Client: Which surface of the target does the binder cover? The target is a DinB family protein from Bacteroidota, possibly just one domain of it, and the binder is a nanobody.

Target: MKQLTTPIASLLSQILQLLEQLTDKEYSNKIALLSDATIGQHIRHIIEFYLELNTGYASGIINYDKRKRDHSIEVDRTCAINKLQQLIAELEKENISLILETDYSTIDSTAELIKTDYMRELAYNLEHTVHHMALIRVGIYMFNRLELPKDFGVAISTIKYRSTCAQ

Starting nanobody: QVQLQESGGGLVQPGGSLRLSCAASGSISSILLMGWYRQTPGNQRELVATITSSGSAVYADSLKGRFTISRENAENTVYLQMNSLKPEDTAIYYCKYLTLGPRGPVVSYWGQGTQVTVSS

In silico complex, binder last:
């Protein structure tokens, strides 16, 4: 479990530290290089996926397409900070079996049900987080005011692999 | 080497109050979060509350507004005020500090734990 929760906690903590340093205006500014997306929109997407996983942990079923949308996360930086605190604090859980429901086959009126578990969904969300953090890095670069850590948004497993190969 | 030590636990009657505190035995920099967790025998540690360096606090839903987390920034000390205590609050309470290093790794520091017992 810690092999996945430690890198995820690191990524979410990097985001939390970034949010502490951003202004409310920067959080909501549209960024041309991101097709007019905002930092807040990328943060909301990350947070909502973890929130859906937590809801599905309790119910046994996850559907990221039907996740609860909360636009306050994308426009209210304090709301995002509070959600991140809770996600980090509750990340470590017993691994249990879950069902992933997808809307992929809507033409045939058949929902796809996929057997999964908490650890596998953490691995998916790790990569999902890395993806959005790469886009956030582009947005922060455009502000030309903040310096990000060298390894901002890089998965710990990738860092370990690169270090081992360089030896 | 940083060590965290809780204090303020003990035996209290239902409806009573306790104030927990947590102090570090060494220098800690880059603290992102301070928090409290509790654990009963045979169960995983559960979140009680966390607080950021700017004072933003989050509480577990199960507390029903009875607990208040606070921090003293000058000494990096975190407190938990527990009011209207119930027998189900009986647990070992741990403080946790979460730091974020310059390259992005997190380091968690856990306290030794302090027993809180609520019984008549």
């Amino acid at each position: 479990m810690k092999q996945l929760t430690t890198p995820i906690a690191s990524l979410l903590s990097q985001i939390l530290q970034l949010l502490e340093q951003l202004t409310d205006k920067e959080y909501s500014n549209k960024i041309a290089l991101l097709s007019d997306a905002t930092i807040g929109q990328h943060i909301r997407h990350i947070i909502e996926f973890y929130l859906e996983l937590n809801t599905g942990y309790a119910s046994g079923i996850i559907n990221y397409d039907k996740r609860k949308r909360d636009h306050s996360i994308e426009v209210d930086r304090t709301c995002a900070i509070n959600k991140l605190q809770q996600l980090i604090a509750e990340l470590e859980k017993e691994n249990i079996s879950l069902i992933l429901e997808t809307d992929y086959s809507t033409i045939d009126s058949t929902a796809e049900l996929i057997k999964t578990d908490y650890m596998r969904e953490l691995a998916y969300n790790l990569e999902h987080t890395v993806h959005h953090m790469a886009l956030i890095r582009v947005g922060i670069y455009m502000f030309n005011r903040l310096e990000l850590p060298k390894d901002f948004g890089v998965a710990i497993s990738t860092i370990k692999y690169r270090s081992t190969c360089a030896q | 080497q940083v060590q965290l030590q809780e204090s303020g636990g003990g035996l209290v009657q239902p409806g009573g109050s306790l104030r927990l505190s947590c102090a570090a035995s060494g220098s800690i920099s880059s603290i992102l979060l301070m928090g409290w967790y509790r654990q009963t025998p045979g169960n995983q540690r559960e979140l009680v509350a966390t607080i950021t360096s700017s004072g933003s606090a989050v509480y577990a839903d199960s507390l029903k507004g009875r607990f208040t987390i606070s921090r003293e920034n000058a000494e990096n000390t975190v407190y938990l005020q527990m009011n209207s205590l119930k027998p189900e609050d009986t647990a070992i309470y741990y403080c946790k500090y979460l730091t974020l290093g310059p390259r992005g790794p997190v380091v968690s520091y856990w306290g030794q734990g302090t027993q809180v017992t609520v019984s008549s």

Consultant: It covers two helical stretches of the target, roughly Thr6 to Gln21 and Thr78 to Glu90, where polar side chains surround hydrophobic ones such as Leu16 and Ile88. All structures and binding effects here are computed, and none is measured. Numbering runs sequentially along each chain, without an antibody scheme. The baseline is the best design so far, initially the starting nanobody.

Client: What does Val58→Ala do in the nanobody's CDR2?

Consultant: It is expected to reduce affinity sharply. Val58 rests against the target's Asn82 and Gln85, and with alanine no reliable binding pose emerges. The smaller side chain may leave this edge poorly supported. The baseline stays.

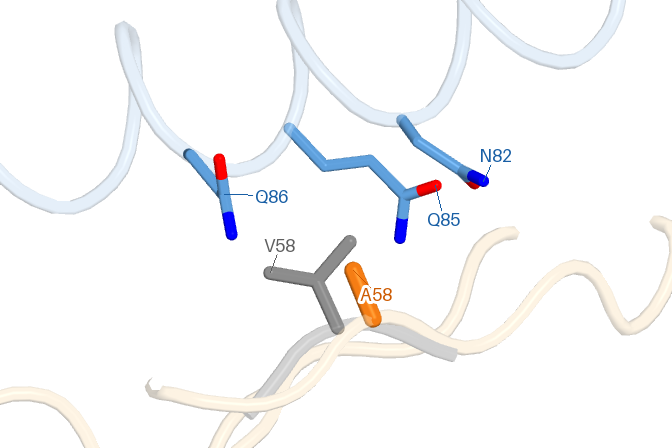
Val58→Ala near the target's Asn82, Gln85 and Gln86, with the old side chain gray, the new one orange and target residues blue. Throughout, dashed lines are the polar contacts of just the one model drawn; the text goes by what most predictions agree on, which may be fewer bonds.

Client: And Leu32→Ile, in CDR1?

Consultant: That is a predicted gain, and Ile32 enters the baseline. Leucine touches the target's Ser13, Leu16 and Gln17, whereas isoleucine keeps only Ser13, so the contacts don't explain the result. Branching nearer the backbone might steady the loop.

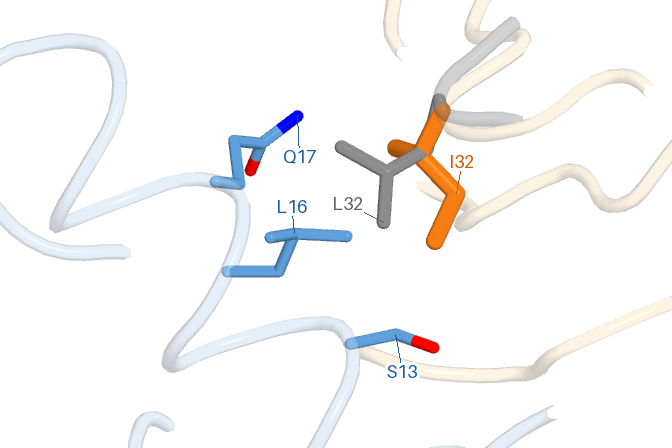
Leu32→Ile beside the target's Ser13, Leu16 and Gln17.

Client: What about Thr50→Ala + Thr52→Leu + Leu100→Met + Pro105→Leu?

Consultant: This mutant is expected to be a far weaker binder, with no dependable pose, and is dropped. In the baseline's CDR2, Thr50 hydrogen-bonds to the target's Gln85 and Thr52 leans on it. In CDR3, Leu100 meets the target's Ser13, Gln14 and Gln17, while Pro105 grazes Ser10. Both loops change together, so no single change can be blamed.

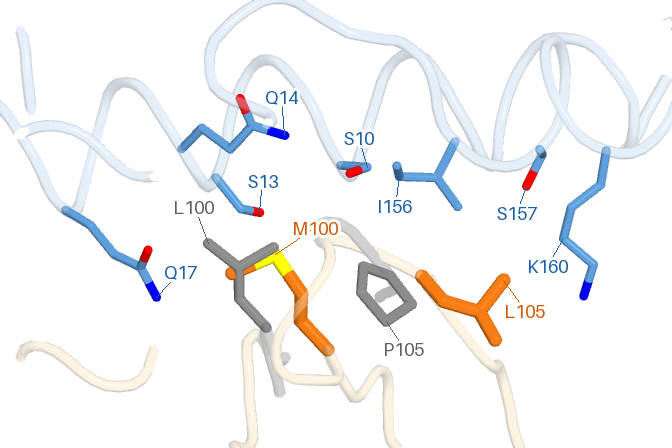
Leu100→Met + Pro105→Leu, with target residues including Ser10, Ser13, Gln14 and Gln17.

Client: How does Leu98→Phe fare in CDR3?

Consultant: It is expected to enhance affinity and is carried forward. Leucine only brushes the target's Ser13 and Ile88, but the ring settles against Ile88, plausibly filling a hydrophobic gap. Elsewhere, binder Ile32 reaches target Gln17, binder Gln44 hydrogen-bonds to the backbone of Glu94, and binder Lys96 forms a salt bridge with Glu92. The binder's Leu33 lets go of Leu16, its Leu100 of Gln17, and its Arg103 of Asp151.

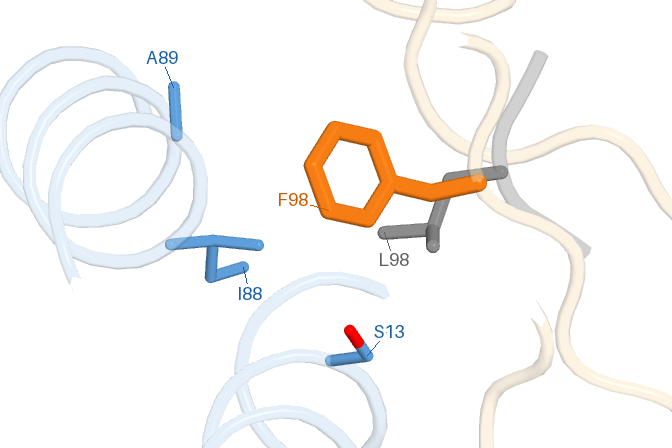
Leu98→Phe near the target's Ser13, Ile88 and Ala89.

Client: And Lys96→Leu, at the base of CDR3?

Consultant: A large predicted loss, so lysine stays. Leucine cannot make the salt bridge to the target's Glu92, and the mutant has no convincing pose. The missing charge may matter, though so might an effect on the loop's shape.

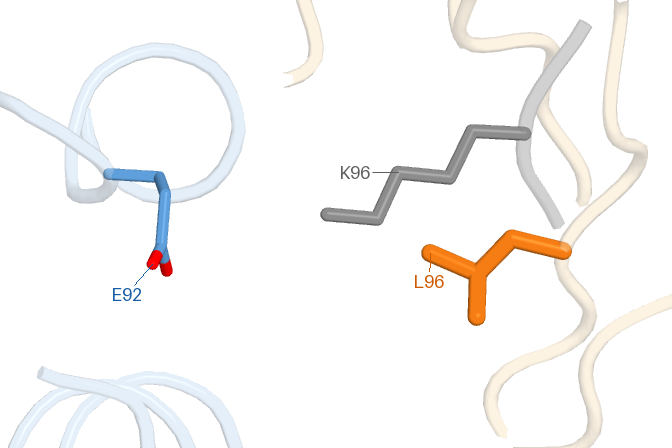
Lys96→Leu with the target's Glu92.

Client: What happens with Ile32→Leu, now that Phe98 is present?

Consultant: The reversal is predicted to be very harmful, and Ile32 remains. Leucine keeps the target's Ser13 and trades Gln17 for Leu16. Binder Leu100 loses Ser13 and Gln14, although binder Ser56 gains a hydrogen bond to Asn82 and Phe98 reaches Ala89. Position 32 may therefore influence how CDR3 sits.

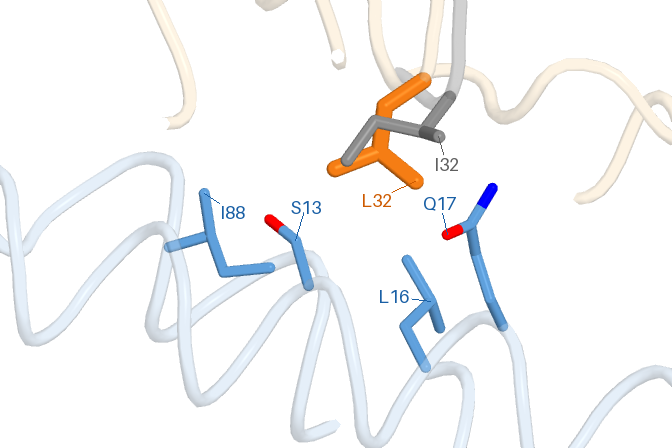
Ile32→Leu among the target's Ser13, Leu16, Gln17 and Ile88.

Client: And Ile32→Gly?

Consultant: Affinity is expected to fall steeply, so the baseline holds. Glycine has no side chain to meet the target's Ser13 and Gln17, and probably loosens CDR1. Binder Ser54 also loses its hydrogen bond to Glu20, and Leu100 leaves Gln14. New hydrogen bonds, from binder Ser56 to Asn82 and from the Gly101 backbone to Ser13, apparently don't compensate.

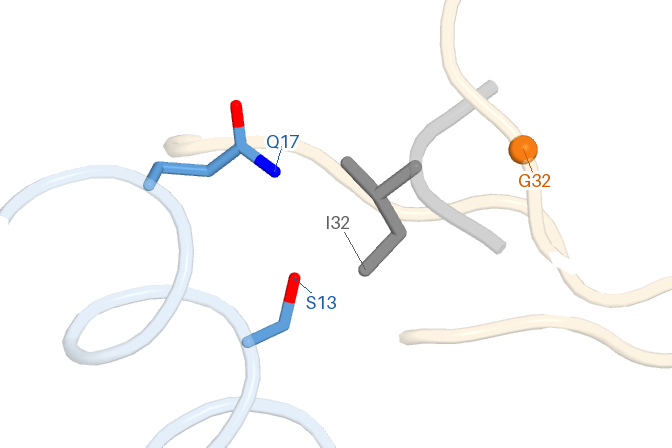
Ile32→Gly beside the target's Ser13 and Gln17.

Client: What does Thr52→Tyr do in CDR2?

Consultant: It gives what is expected to be a much weaker binder, and is set aside. Threonine touches the target's Gln85, while tyrosine spreads across Leu16, Glu20, Ile81 and Gln85, with a backbone hydrogen bond to Gln85. Binder Ser56 gains a bond to Asn82, but Ile32 loses Ser13 and Gln17, and Ser54 loses Glu20. The bulky ring seems to make its contacts at its neighbors' expense.

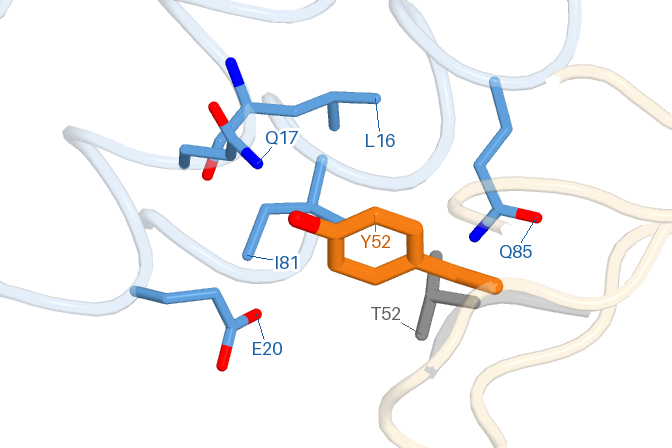
Thr52→Tyr with the target's Leu16, Gln17, Glu20, Ile81 and Gln85.

Client: How about Leu100→Trp in CDR3?

Consultant: This is predicted to be helpful, and Trp100 joins the baseline. Leucine covers the target's Ser13 and Gln14. Tryptophan extends to Ser10 and Gln17 too, and hydrogen-bonds to Gln17. A broad ring with an NH donor plausibly suits this polar helix face. Binder Phe98 also picks up Ala89, while Ile32 gives up Gln17.

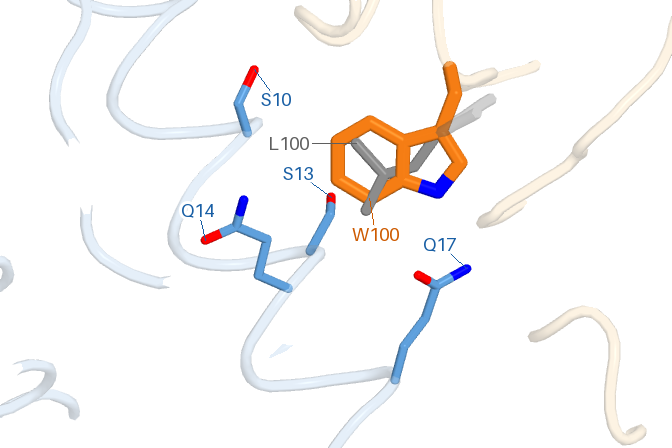
Leu100→Trp along the target's Ser10, Ser13, Gln14 and Gln17.

Client: And Trp100→Ile?

Consultant: That is expected to reduce affinity greatly, so tryptophan is kept. Isoleucine touches only the target's Gln17, without a hydrogen bond, although binder Ile32 regains contact there. Hydrophobicity alone seems insufficient without the ring's reach and polar group.

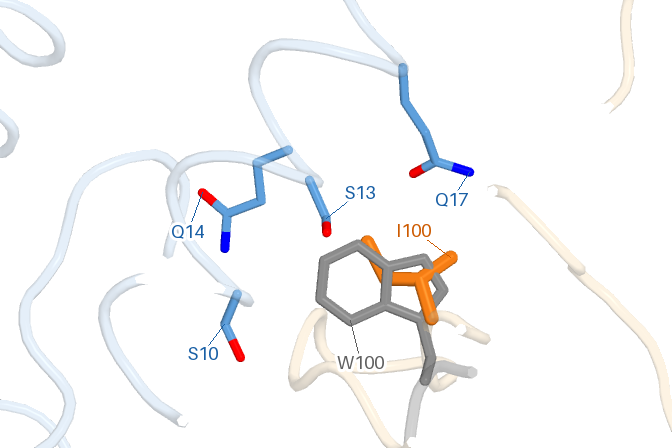
Trp100→Ile facing the target's Ser10, Ser13, Gln14 and Gln17.

Client: What does Ser56→His do in CDR2?

Consultant: It is predicted to be harmless but no improvement, so Ser56 stays. Histidine adds contact with the target's Ile81 and keeps the hydrogen bond to Gln85. That bond comes from the binder's backbone, which may explain the tolerance.

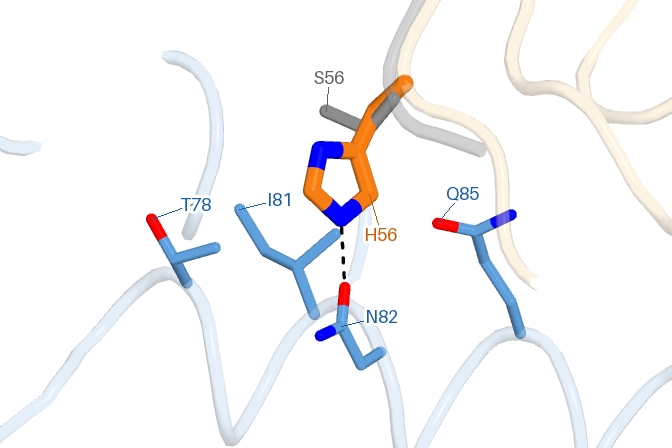
Ser56→His near the target's Thr78, Ile81, Asn82 and Gln85.

Client: What about Ser54→Arg + Ser56→Ile + Val58→Ala + Pro102→Gly?

Consultant: This mutant is expected to be a stronger binder and becomes the baseline. In CDR2, Ser54's hydrogen bond to the target's Glu20 gives way to Arg54 lying along that residue and bonding to its backbone. Ile56 adds hydrophobic contact with Ile81 and keeps the backbone bond to Gln85. Ala58 retains Asn82 and Gln85 but loses valine's contact with Gln86. Position 102, in CDR3, has no lasting target contact either way.

The backbones of binder Thr50 and Ala57 now hydrogen-bond to Gln85 and Asn82 respectively, and Thr52 reaches Glu20, suggesting a snugger CDR2. The Lys96 salt bridge disappears. No change can be credited individually, but Ala58, a large predicted loss by itself earlier, is accommodated in this company.

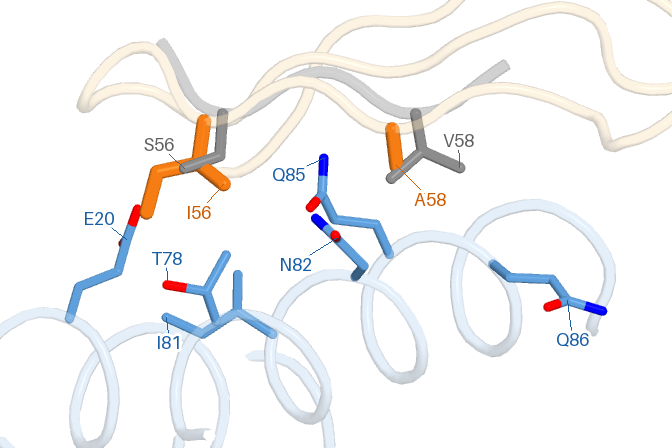
Ser56→Ile + Val58→Ala, with target residues including Ile81, Asn82, Gln85 and Gln86.

Client: And Arg54→Lys?

Consultant: Predicted affinity is about the same, and arginine remains. Lysine still lies against the target's Glu20 but lacks the bond to its backbone, and binder Thr52 stops nestling against Glu20. Either long, positive side chain seems acceptable beside this acidic residue.

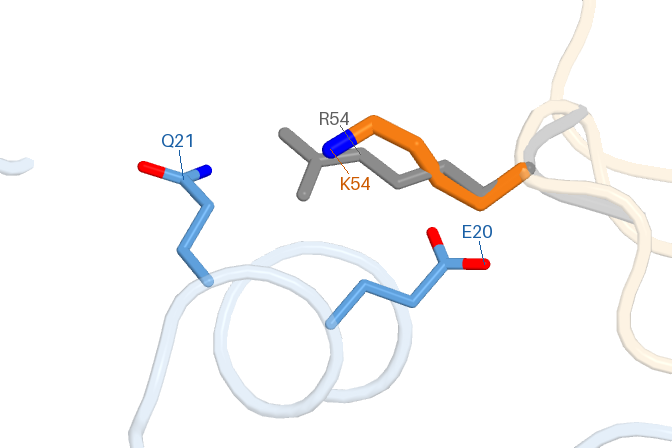
Arg54→Lys beside the target's Glu20 and Gln21.

Client: How does Ile32→Thr fare?

Consultant: It is a large predicted loss, and is not kept. Isoleucine sits against the target's Ser13, whereas threonine only skims Ser13, Leu16 and Gln17. Binder Trp100 loses Ser10, and the backbone bonds from Thr50 and Ala57 vanish. Threonine also branches near the backbone, so isoleucine's hydrophobic bulk probably matters along with its shape.

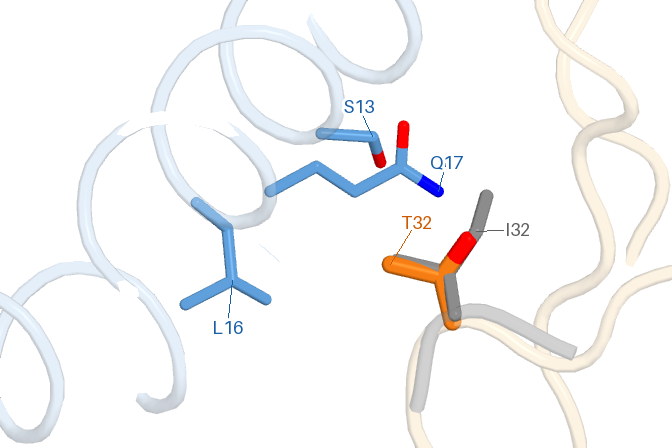
Ile32→Thr with the target's Ser13, Leu16 and Gln17.

Client: And Ile31→Met, next door in CDR1?

Consultant: That is predicted to be neutral, leaving the baseline alone. Both side chains hardly reach the target's Gln17. The salt bridge from binder Lys96 to target Glu92 returns without evident benefit, which suggests it isn't decisive.

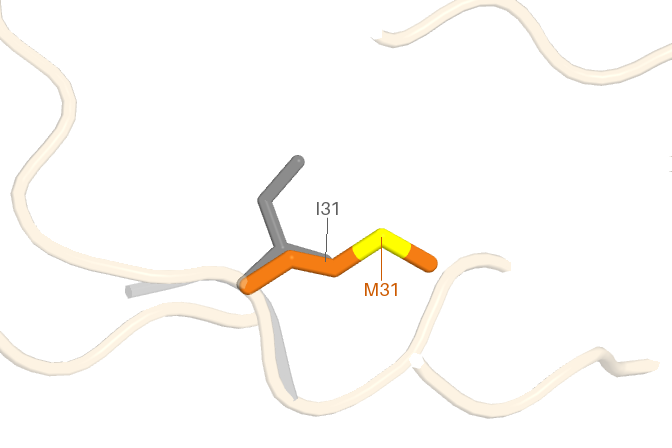
Ile31→Met, with no target residue close enough to be drawn.

Client: What does Pro105→Arg do in CDR3?

Consultant: Little change in affinity is expected, and proline is retained. It lightly brushes the target's Thr6 and Ser10, and arginine brushes only Thr6. A backbone hydrogen bond to Ser10 shifts from binder Val106 to Gly104, apparently an even trade.

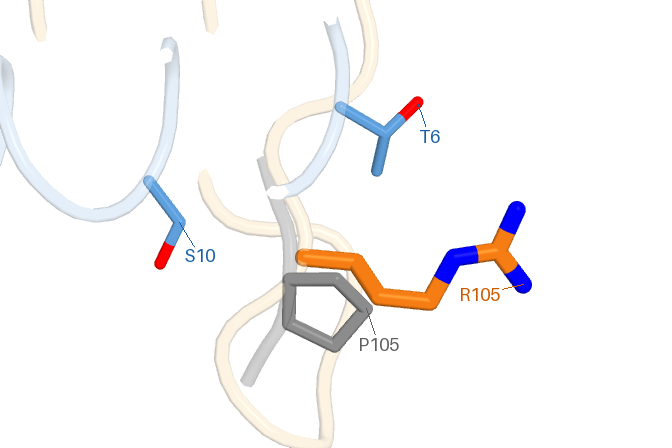
Pro105→Arg near the target's Thr6 and Ser10.

Client: How about Leu33→Pro in CDR1?

Consultant: It is predicted to be severely harmful, so leucine stays. Leu33 lies against the target's Gln85 and Ile88, and the mutant yields no trustworthy pose. Proline is shorter, lacks a backbone NH and could distort the strand leaving CDR1.

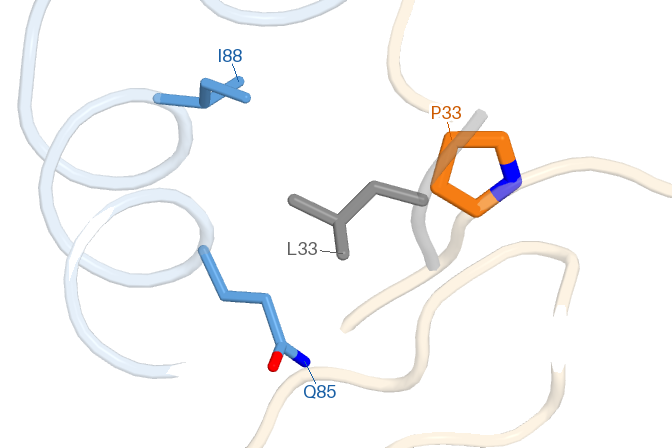
Leu33→Pro laid onto the earlier design's pose, with the target's Gln85 and Ile88.

Client: And Thr52→Val?

Consultant: This is expected to reduce affinity, and Thr52 is kept. Valine preserves contact with the target's Leu16, Glu20 and Gln85, but has no hydroxyl for threonine's hydrogen bond to Glu20. Binder Thr50 and Ala57 lose their backbone bonds and Leu33 leaves Gln85, while Thr50 settles against Gln85, Ile51 bonds to it through its backbone, and Ala58 reaches Gln86. Since the side chains are similar in size, the hydroxyl probably matters.

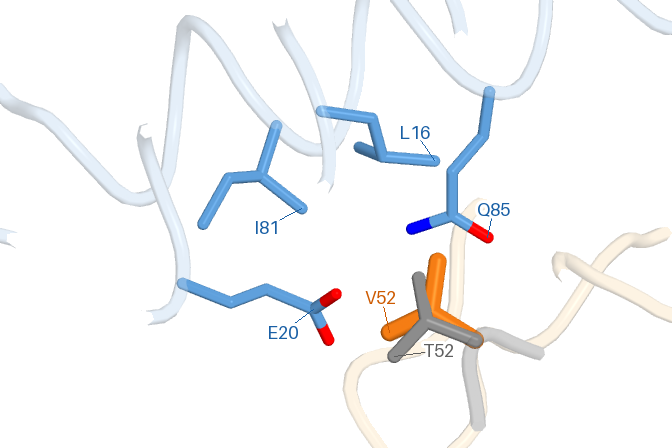
Thr52→Val among the target's Leu16, Glu20, Ile81 and Gln85.

Client: Which design comes out best overall?

Consultant: The one carrying Leu32→Ile + Ser54→Arg + Ser56→Ile + Val58→Ala + Leu98→Phe + Trp100 in place of Leu100 + Pro102→Gly. It is expected to be a far stronger binder than the start, and its interface is modelled with confidence, though real binding remains unknown.

Final nanobody: QVQLQESGGGLVQPGGSLRLSCAASGSISSIILMGWYRQTPGNQRELVATITSRGIAAYADSLKGRFTISRENAENTVYLQMNSLKPEDTAIYYCKYFTWGGRGPVVSYWGQGTQVTVSS

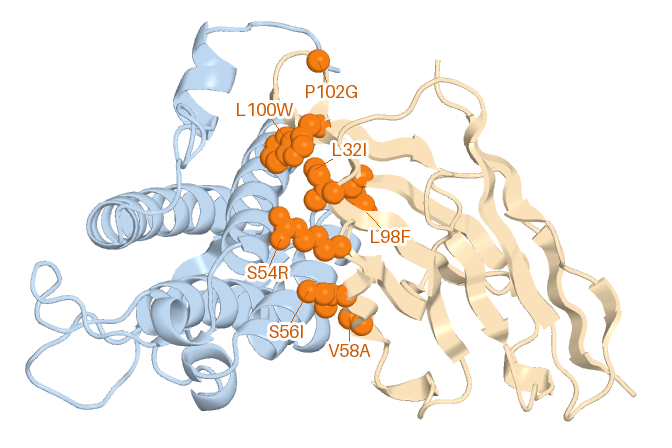
The final complex, with the target pale blue, the binder pale orange and side chains that differ from the start as orange spheres.

Client: So what does this target want from a binder?

Consultant: Along the target's Ser10 to Gln17, the predictions favor a broad, hydrogen-bonding aromatic at binder position 100, namely tryptophan, and isoleucine at 32 against Ser13. The binder's Val106 adds contact with Ala9 and Ser10. Around the target's Ile88 and Ala89, they favor hydrophobic cover from binder Phe98 and Leu33, supported by framework residues Tyr37 and Leu47.

The target's Gln85 is the hub for CDR2, which hydrogen-bonds to it through Thr50 and the backbone of residue 56. Binder position 52 does best with threonine, small and able to bond to Glu20. Arginine or lysine suits 54, though Arg54, Ile56, Ala58 and Gly102 are favored only as a set. Positions 31 and 105 appear more forgiving.

The predictions argue against leucine, glycine or threonine at 32, proline at 33, tyrosine or valine at 52, leucine at 96, isoleucine at 100, and alanine at 58 as a lone change. Extra contacts at one position are a poor bargain when neighboring residues lose theirs.